The surface that this antibody covers on EsiB, a secretory immunoglobulin A-binding protein from Acidithiobacillus thiooxidans, is mostly helical: a greasy strip of aromatic side chains with charged residues set around it. The chain modelled here may be only one domain of the full protein.

Target sequence: MNKLVKWAHAGDPAAENALGVHYFYGRGIPKNQQKADIWFRKSAESGNANGAFHLAFAYNFGEGVPTNTHKAVYWWQQSAKDRKK

The binder is an Fv, a heavy variable domain (H:) paired with a light one (L:), and each chain is numbered sequentially from its first residue.

Starting binder: VH: QVQLQESGPGLVKPSETLSLTCTVSGYSINNKQFEGWIRQPPGKGLEWIGSIVSVGITYYNPSLKTRVTISVDTSKNQFSLKLSSVTAADTAVYYCAREFFTYAGGIPRYPNSFDIWGQGTMVTVSS VL: QSALTQPPSASGSPGQSVTISCTGTSSDIVFSIHLSWYQQHPGKAPKLMIYEVDKRPSGVPDRFSGSKSGNTASLTVSGLQAEDEADYYCSSSADPFDVVFGGGTKLTVL

Computed backbone of the complex, before any changes:
């Protein structure tokens, strides 16, 4: 847990996403949806595919941002980029 | 109420393309779940092939990704699988399934598990 | 790449409990909450029995329970009945872009 927090604050995209997951489910720390979303946004902006997936959900459902289908599709596309044929 | 049903040829020749369709009833294919394909060779375990969200964004098993295309036709409430360049190793029962989303605050947020499965269709790759 | 390892078989007598293990990497088990268990009778499609480590879908009896510790997820079936004889698969989707299944466990009710 301490190593994860250190790497996430250093800007590592995978660590940022993993910290978001820990807050989202309350694993080893109290569940905190607001903090989860913050770390997922950081990971998305750092190029992490799972963070991009979560950001697409935020725009698709209007969570913490106004609903925006165009941005939702954009971030879904970013999340799928390395897995498309 | 909710039902998924696979259809397509049960026999495919080596090097050709395996093509299956899943017809969905009881809910509409939309952006509120994934639709996925899973296969199981005879006597063996389950292997995820890929999943799609209805706007056409796909996620594929890396081991199959170069040969797989999954697509949706929302007007027919169907989604499909194409697997190119098949060999005997692709002989399996093919399942379509719904992947529901994890909820947080009553809003779907993250893909979870396959809660509804089709009955499966056997596809044999043979000369 | 990642593999979820299950024992190939497990057995118990009616009324007893059996636990099936599923061992993987930290990313598949420790960091994932999307650990699920599927039951499959011969010739039938899989049925979701446990999701999110320990949650049961509607209609699944409470004698099916899930847990995890370290790199191991566990399915416990208590009060074994003849109908519980089936194959059981664990699954992890810590990354929604990689869904992984275990190799399966054949549960025999003696």
């Amino acid at each position: 847990m301490n190593k994860l927090v250190k790497w996430a604050h250093a800007g590592d995209p995978a660590a940022e996403n993993a910290l978001g997951v820990h807050y989202f489910y309350g694993r080893g720390i109290p569940k905190n949806q607001q903090k989860a979303d913050i770390w997922f946004r950081k990971s998305a902006e750092s190029g992490n595919a799972n963070g991009a997936f979560h950001l697409a959900f935020a725009y698709n459902f209007g969570e913490g941002v106004p609903t925006n289908t165009h941005k939702a599709v954009y971030w879904w596309q970013q999340s799928a980029k390395d897995r498309k044929k | 109420q909710v039902q998924l049903q696979e259809s397509g040829p049960g026999l495919v020749k080596p090097s050709e393309t395996l093509s299956l369709t899943c017809t969905v009833s009881g809910y509409s294919i939309n952006n509120k779940q994934f639709e996925g394909w899973i296969r199981q060779p005879p006597g063996k375990g389950l292997e995820w092939i890929g999943s799609i969200v209805s706007v056409g964004i796909t996620y594929y098993n890396p081991s199959l990704k170069t040969r797989v295309t999954i697509s949706v036709d929302t007007s027919k409430n169907q989604f499909s699988l194409k697997l190119s360049s098949v060999t005997a190793a692709d002989t399996a029962v093919y399942y379509c399934a719904r992947e529901f989303f994890t909820y947080a605050g009553g809003i779907p947020r993250y893909p979870n598990s396959f809660d509804i499965w089709g009955q499966g269709t056997m596809v044999t790759v043979s000369s | 790449q990642s593999a979820l390892t299950q024992p190939p078989s497990a057995s118990g007598s009616p009324g007893q409990s059996v636990t099936i293990s599923c061992t993987g990497t930290s990313s598949d088990i420790v960091f994932s909450i999307h650990l699920s268990w599927y039951q499959q009778h011969p010739g039938k499609a899989p049925k979701l029995m446990i999701y999110e480590v320990d949650k049961r879908p509607s209609g699944v009896p409470d004698r099916f329970s899930g847990s995890k510790s370290g790199n191991t997820a566990s399915l416990t079936v208590s009060g074994l009945q003849a109908e519980d004889e089936a194959d059981y698969y664990c699954s992890s989707s810590a990354d929604p872009f990689d869904v992984v299944f275990g190799g399966g466990t054949k549960l025999t009710v003696l």

All structures and all verdicts on binding below are computed; nothing has been measured.

In the starting model, CDR-H1 and CDR-H2 lie over target Trp76 and Phe53, with H:Tyr59 also hydrogen-bonded to Ser79. CDR-H3 runs along target Phe24, Phe57 and Phe61, and H:Arg109 pairs with the acidic Asp37 and Glu63. The light chain adds L:Ile33 against Tyr25, and L:Pro96 and L:Phe97 around Asn50. Each mutant below is built on the running best, which is replaced only when a mutant is predicted to bind better.

The first mutant is H:Arg109→Ser/L:Phe31→Leu. Against the running best, it is predicted to leave the binder essentially unchanged, so the starting design stands. In CDR-H3, Arg109 packs on target Phe24 and Glu63 and forms salt bridges with Asp37 and Glu63; Ser109 keeps only Phe24. In CDR-L1, Phe31 grazes target Arg27, and Leu31 does the same. Serine has no charge to offer the two acids, yet the prediction shows no penalty, and the contacts do not say why.

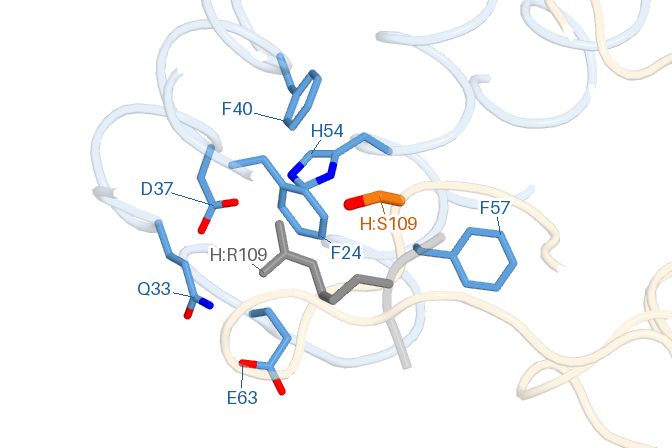
Close-up of H:Arg109→Ser, with the old side chain in gray, the new one in orange and target residues including Phe24, Asp37 and Glu63 in blue. These views use one predicted model apiece and draw its polar contacts as dashes; the description keeps to bonds found in a majority of the models.

Next comes H:Tyr60→Gln/L:Phe31→Glu. For binding to the target, this pair is predicted to be inconsequential, and the running best stays. Tyr60, in CDR-H2, only brushes target Arg83, whereas Gln60 makes a backbone hydrogen bond to it. Glu31 forms a salt bridge with target Arg27, packs on it and adds a backbone hydrogen bond. Opposite charges plausibly explain the new pairing at Arg27, but nothing in the contacts explains why these additions bring no predicted gain.

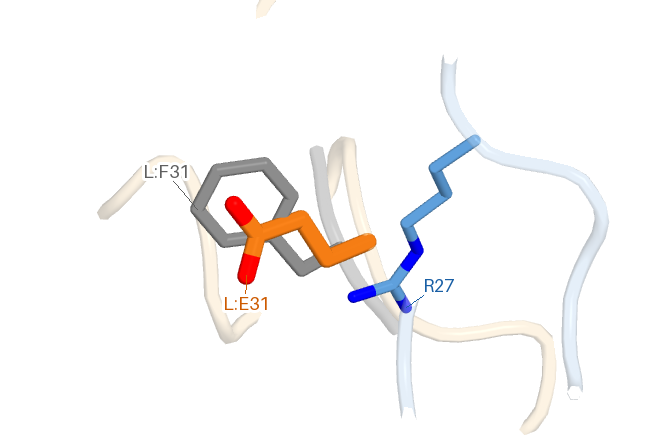
Close-up of L:Phe31→Glu beside target Arg27, with the old binder laid onto the new pose.

The following mutant is H:Tyr59→Glu/L:Phe31→Leu. Owing to this pair, the complex is expected to weaken, and the running best stays. Tyr59 in CDR-H2 packs on target Phe53 and Ala80 and hydrogen-bonds to Ser79; the model places neither Glu59 nor Leu31 dependably. A likely reason is that glutamate has no aromatic ring to set against Phe53. L:Phe31→Leu also appears in the first mutant, which shows no predicted loss, so suspicion falls on Tyr59, though not conclusively.

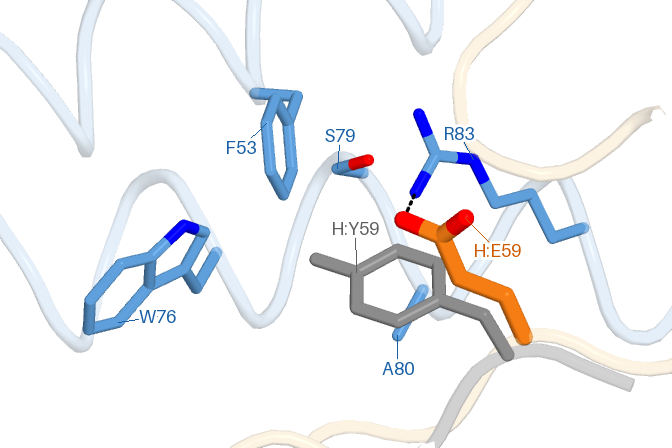
Close-up of H:Tyr59→Glu, with target Phe53, Trp76, Ser79, Ala80 and Arg83 drawn.

Then H:Pro108→Arg/L:Ile33→Asp. The Arg108/Asp33 variant is a keeper; it is predicted to bind the target far better, and it becomes the running best. Pro108, in CDR-H3, packs only on target Phe61. Arg108 packs on Phe24, Phe57 and Ala58, forms salt bridges with Asp37 and Glu63, and hydrogen-bonds through its side chain to the backbone of Glu63. In CDR-L1, Asp33 keeps Ile33's packing on target Tyr25 and adds a salt bridge with Arg27. Both new residues meet opposite charges, which probably helps, but the two mutations are not separated. Elsewhere, H:Asn31 moves from target Trp76 to Asn60, and H:Phe34 now packs on Phe57.

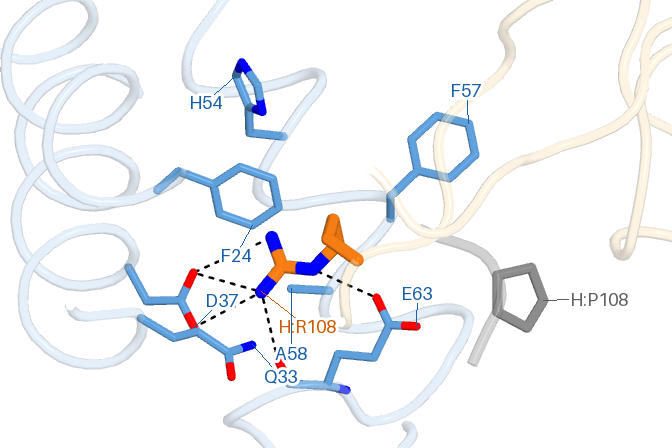
Close-up of H:Pro108→Arg near target Phe24, Asp37, Phe57, Ala58 and Glu63, with the old binder laid onto the new pose.

On this new background comes H:Lys32→Leu/H:Phe34→Ile, both in CDR-H1. Against the running best, the pair is predicted to leave a far poorer binder, and it is dropped. Lys32 makes only slight contact with target Phe61, while Phe34 packs on Phe57. Neither replacement gets a dependable position in the model. Isoleucine is smaller than phenylalanine and lacks its ring, which may cost the packing on Phe57; the share owed to Leu32 remains unknown.

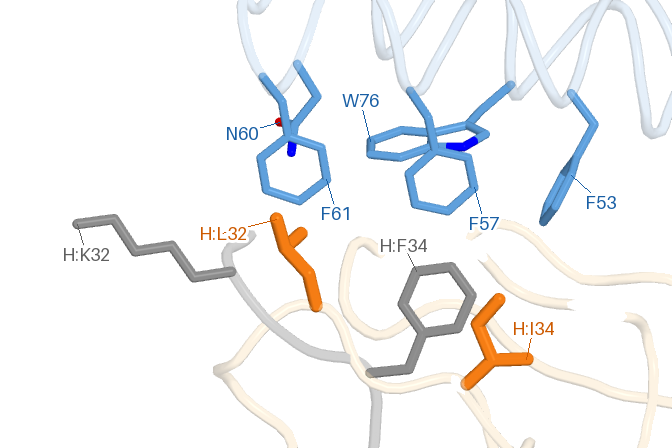
Close-up of H:Phe34→Ile and H:Lys32→Leu, with target Phe53, Phe57, Asn60, Phe61 and Trp76 drawn.

H:Arg108→Asn/L:Asp95→Thr follows. For binding to the target, this pair is predicted to be very harmful, and the running best stays. Asn108 gives up both salt bridges and keeps only a faint touch on target Phe57. H:Arg109 partly steps in, pairing with Asp37 and packing on Phe24 and Phe57, but it leaves Phe61, and H:Asn31 loses Asn60. In CDR-L3, Thr95 packs on target Asn50 just as Asp95 does. Asparagine's lack of charge probably matters next to Asp37 and Glu63, though the light-chain change could contribute.

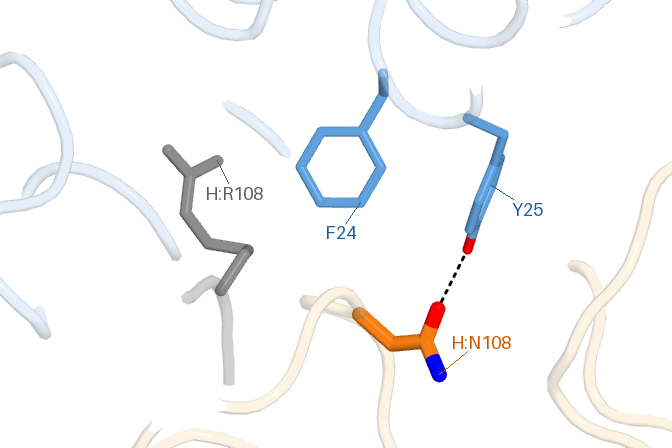
Close-up of H:Arg108→Asn near target Phe24 and Tyr25, with the old binder laid onto the new pose.

The next pair is H:Pro111→Ile/L:Pro96→Leu. Owing to it, the complex is predicted to weaken greatly, so the running best stays. Pro111, in CDR-H3, packs on target Phe53 and Phe57; Ile111 holds no lasting contact with the target. In CDR-L3, Pro96 sits on target Ala49, Asn50 and Phe53, while Leu96 keeps Phe53 but trades the other two for His54. H:Arg108 also loses Phe24 and its salt bridge with Asp37. The new side chains are as nonpolar as the old, so polarity does not explain the drop, and the pair cannot be split.

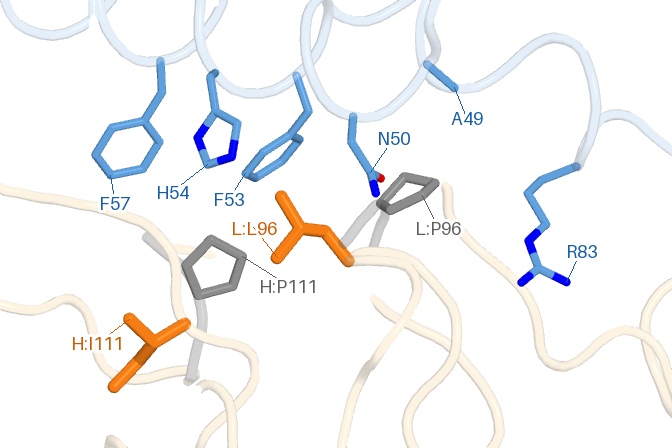
Close-up of L:Pro96→Leu and H:Pro111→Ile, with target Ala49, Asn50, Phe53, His54, Phe57 and Arg83 drawn.

H:Tyr59→Val/H:Arg108→Asn comes next. The Val59/Asn108 variant is a drop; it is predicted to bind the target far worse. Tyr59 packs on target Phe53, Ala80 and Arg83 and hydrogen-bonds to Ser79, while Arg108 holds Asp37 and Glu63. The model cannot settle either replacement. Valine has neither tyrosine's ring nor its hydroxyl, and asparagine has no charge, so both probably hurt, in unknown proportion.

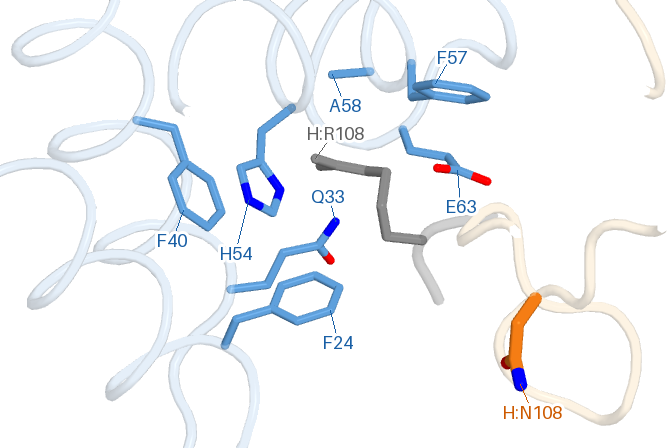
Close-up of H:Arg108→Asn, laid onto the earlier design's pose, with target residues including Phe24, Phe57 and Glu63 drawn.

Position 59 changes again in H:Tyr59→Ser/L:Phe31→Trp. Against the running best, this pair is predicted to leave a poorer binder, and it is not carried forward. Ser59 merely grazes target Arg83, with Phe53, Ala80 and Ser79 all lost. Trp31 packs on target Arg27, a firmer contact than Phe31 makes. The whole pose shifts: H:Val53 and H:Val55 leave Trp76, while H:Ile57 gains Phe53. Serine retains a hydroxyl but is much smaller and has no ring, which fits the lost packing.

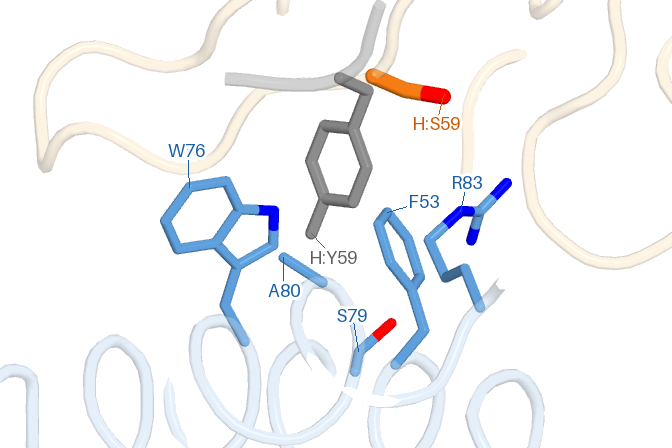
Close-up of H:Tyr59→Ser, with target Phe53, Trp76, Ser79, Ala80 and Arg83 drawn.

H:Phe101→Met/H:Gly105→Trp changes CDR-H3 twice. For binding to the target, the pair is predicted to be very harmful, and the running best stays. Met101 packs on target Phe57 and Phe61, exactly as Phe101 does. Gly105 barely meets the target, whereas Trp105 packs on Phe24, Tyr25, Lys31 and Gln33 and hydrogen-bonds to the backbone of Phe24. Meanwhile H:Arg108 loses its hydrogen bond to the Glu63 backbone, and H:Arg109 its salt bridge with Glu63. Tryptophan's bulk may be bought at the arginines' expense.

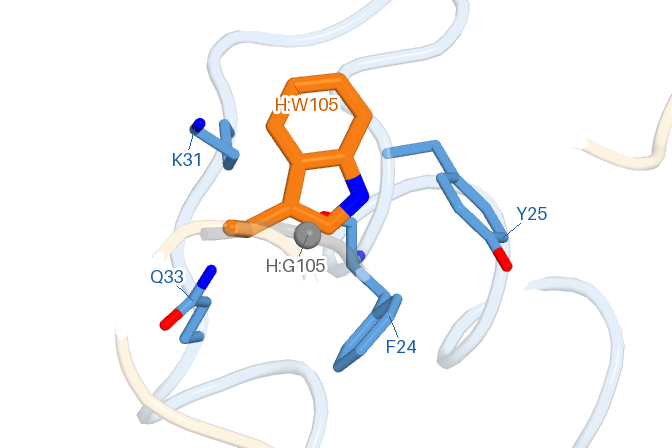
Close-up of H:Gly105→Trp, with target Phe24, Tyr25, Lys31 and Gln33 drawn.

H:Tyr110→Ile/H:Pro111→Asp alters two neighbours in the same loop. Owing to this pair, the complex is predicted to weaken greatly, and the running best stays. Tyr110 packs on target His54 and Phe57 and hydrogen-bonds to His54; Pro111 packs on Phe53 and Phe57. Neither new residue has a trustworthy position. A charged aspartate probably suits two phenylalanines poorly, but the model does not show which mutation does the damage.

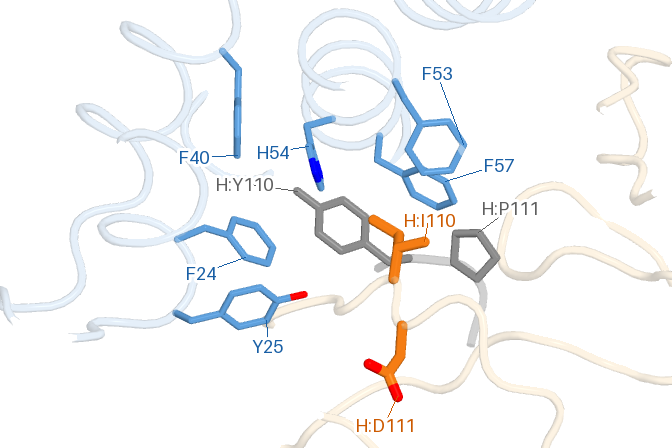
Close-up of H:Tyr110→Ile and H:Pro111→Asp, with target residues including Phe53, His54 and Phe57 drawn.

Now H:Ile57→Val/H:Tyr110→Leu. The Val57/Leu110 variant is a keeper; it is predicted to bind the target better, and it becomes the running best. In CDR-H2, Val57 packs on target Trp76 and Gln77 just as Ile57 does. Leu110 gives up His54, keeps Phe57 and gains Phe53, and H:Arg108 picks up a hydrogen bond to His54. Leucine's nonpolar side chain plausibly suits the two phenylalanines, though the mutations were made together.

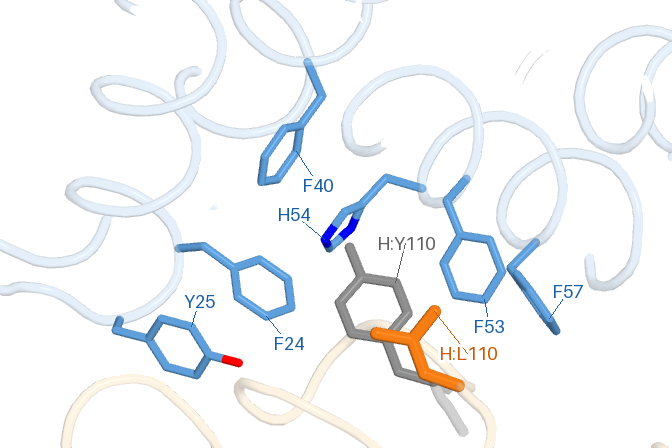
Close-up of H:Tyr110→Leu, with target residues including Phe53, His54 and Phe57 drawn.

On that background, H:Gly105→Tyr/L:Asp33→Asn is tried. Against the running best, it is predicted to leave a poorer binder, and it is set aside. Gly105 makes a backbone hydrogen bond to target Lys31; Tyr105 packs on Phe24, Tyr25 and Lys31 instead. Asp33 now only skims target Tyr25, and Asn33 loses even that. H:Arg108 also loses His54. Tyrosine is far larger than glycine, and its extra packing may not repay what is disturbed nearby.

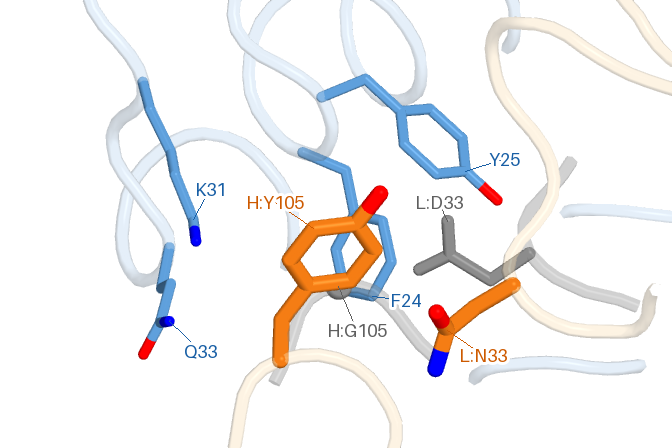
Close-up of H:Gly105→Tyr and L:Asp33→Asn, with target Phe24, Tyr25, Lys31 and Gln33 drawn.

H:Ala104→Tyr/L:Asp95→Leu follows. For binding to the target, the pair is predicted to be very harmful, and the running best stays. In CDR-H3, Ala104 packs on target Phe24, while Tyr104 moves to Tyr25. Leu95 gains packing on Asn50, Phe53 and His54, plus a backbone hydrogen bond to Asn50. The pose shifts, and H:Arg108 loses Phe24, His54 and its salt bridge with Asp37. Tyrosine's size at a spot held by alanine may drive this, but Leu95 is not excluded.

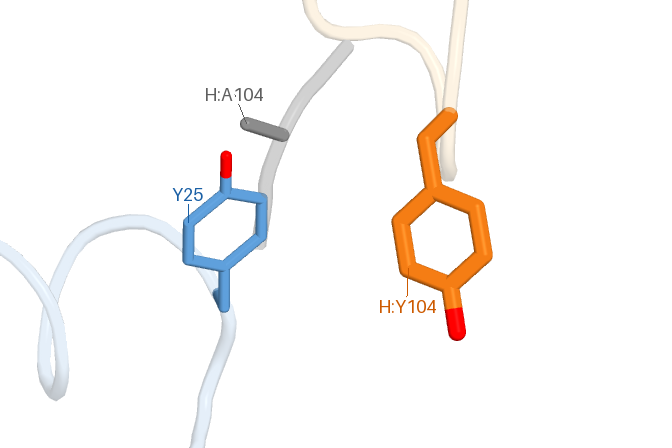
Close-up of H:Ala104→Tyr beside target Tyr25, with the old binder laid onto the new pose.

H:Arg108→Leu/H:Leu110→Met comes next. Owing to this pair, the complex is predicted to weaken greatly, and the running best stays. Leu108 still packs on target Phe24 and Ala58, and now on Glu63, but loses both salt bridges and the hydrogen bond to His54. Met110 exchanges Phe53 and Phe57 for His54. Leucine cannot answer the charge of Asp37 and Glu63, a probable part of the loss.

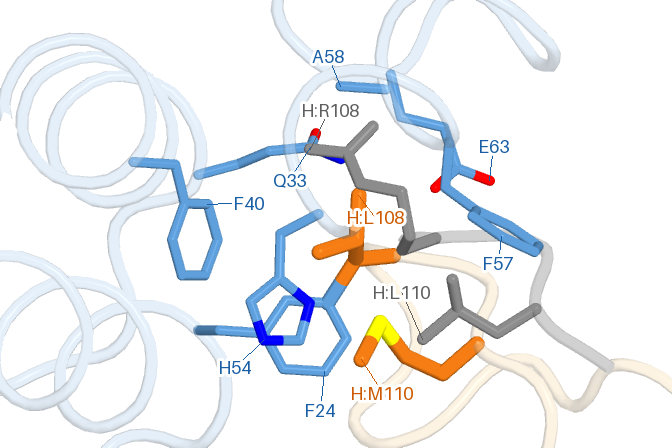
Close-up of H:Arg108→Leu and H:Leu110→Met, with target residues including Phe24, His54, Phe57 and Glu63 drawn.

Last is H:Phe101→Tyr/H:Gly105→Asn. The Tyr101/Asn105 variant is a drop; it is predicted to bind the target far worse. Tyr101 packs on target Phe57 and Phe61 as before. Asn105 replaces the backbone hydrogen bond to Lys31 with a side-chain one to the backbone of Phe24. H:Asn31 loses Asn60 and H:Arg108 loses His54. These changes seem modest for so large a predicted drop, and the contacts do not fully explain it.

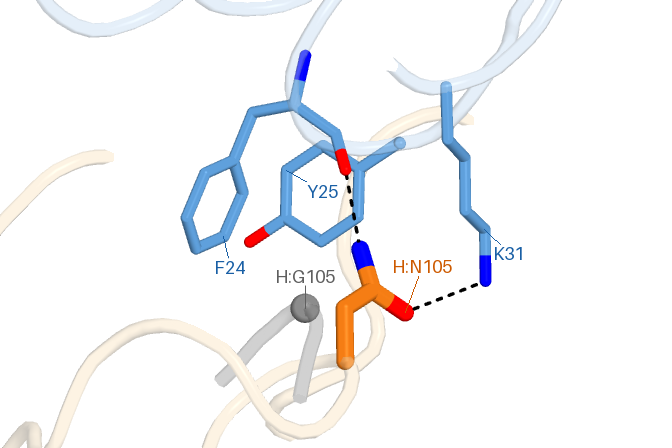
Close-up of H:Gly105→Asn, with target Phe24, Tyr25 and Lys31 drawn.

The overall best is therefore the Val57/Leu110 mutant, which carries H:Ile57→Val, H:Pro108→Arg, H:Tyr110→Leu and L:Ile33→Asp. It is predicted to bind far better than the starting design, with moderate confidence in its modelled interface.

Final binder: VH: QVQLQESGPGLVKPSETLSLTCTVSGYSINNKQFEGWIRQPPGKGLEWIGSIVSVGVTYYNPSLKTRVTISVDTSKNQFSLKLSSVTAADTAVYYCAREFFTYAGGIRRLPNSFDIWGQGTMVTVSS VL: QSALTQPPSASGSPGQSVTISCTGTSSDIVFSDHLSWYQQHPGKAPKLMIYEVDKRPSGVPDRFSGSKSGNTASLTVSGLQAEDEADYYCSSSADPFDVVFGGGTKLTVL

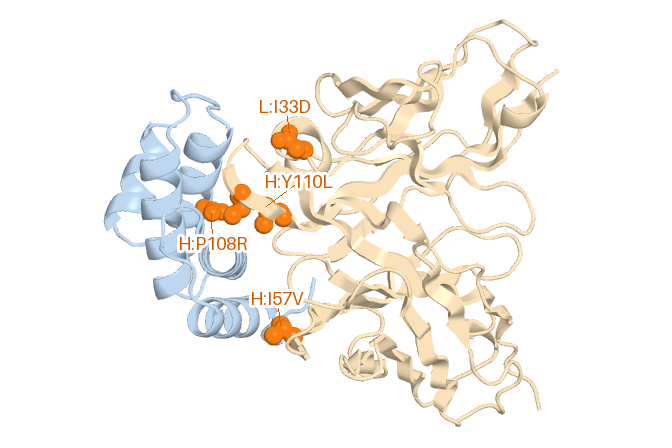
The whole final complex, target in pale blue and binder in pale orange, with the side chains that differ from the start shown as orange spheres.

What this target wants, as far as the predictions go, is a positive charge at H:108, held between Asp37 and Glu63 and flanked by Phe24 and Phe57. Arginine there arrives with the largest predicted gain, and both asparagine and leucine come with large losses, though always alongside another mutation. H:Arg109 is less clear: losing it costs nothing in the starting design, and it was not retested once Arg108 was in place.

The predictions favor keeping an aromatic residue with a hydroxyl, tyrosine, at H:59 against Phe53 and Ser79; glutamate, valine and serine all accompany losses. Around Phe53 and Phe57 they favor nonpolar side chains, with leucine at H:110, proline at H:111 and phenylalanine at H:34, though being nonpolar is not enough, as Ile111 shows. Valine at H:57 serves Trp76 and Gln77 as isoleucine does.

They also favor leaving H:105 as glycine and H:104 as alanine. Larger residues at both positions gain contacts or swap them, yet come with predicted losses, so added contact is a poor guide here. H:Phe101 is best left alone, although its two replacements always came with a change at 105. On the light chain, aspartate at L:33 is a reasonable choice near Arg27, while L:31 tolerates leucine or glutamate without predicted benefit. The mutants at L:95 and L:96 all fare badly, but their partners may be to blame.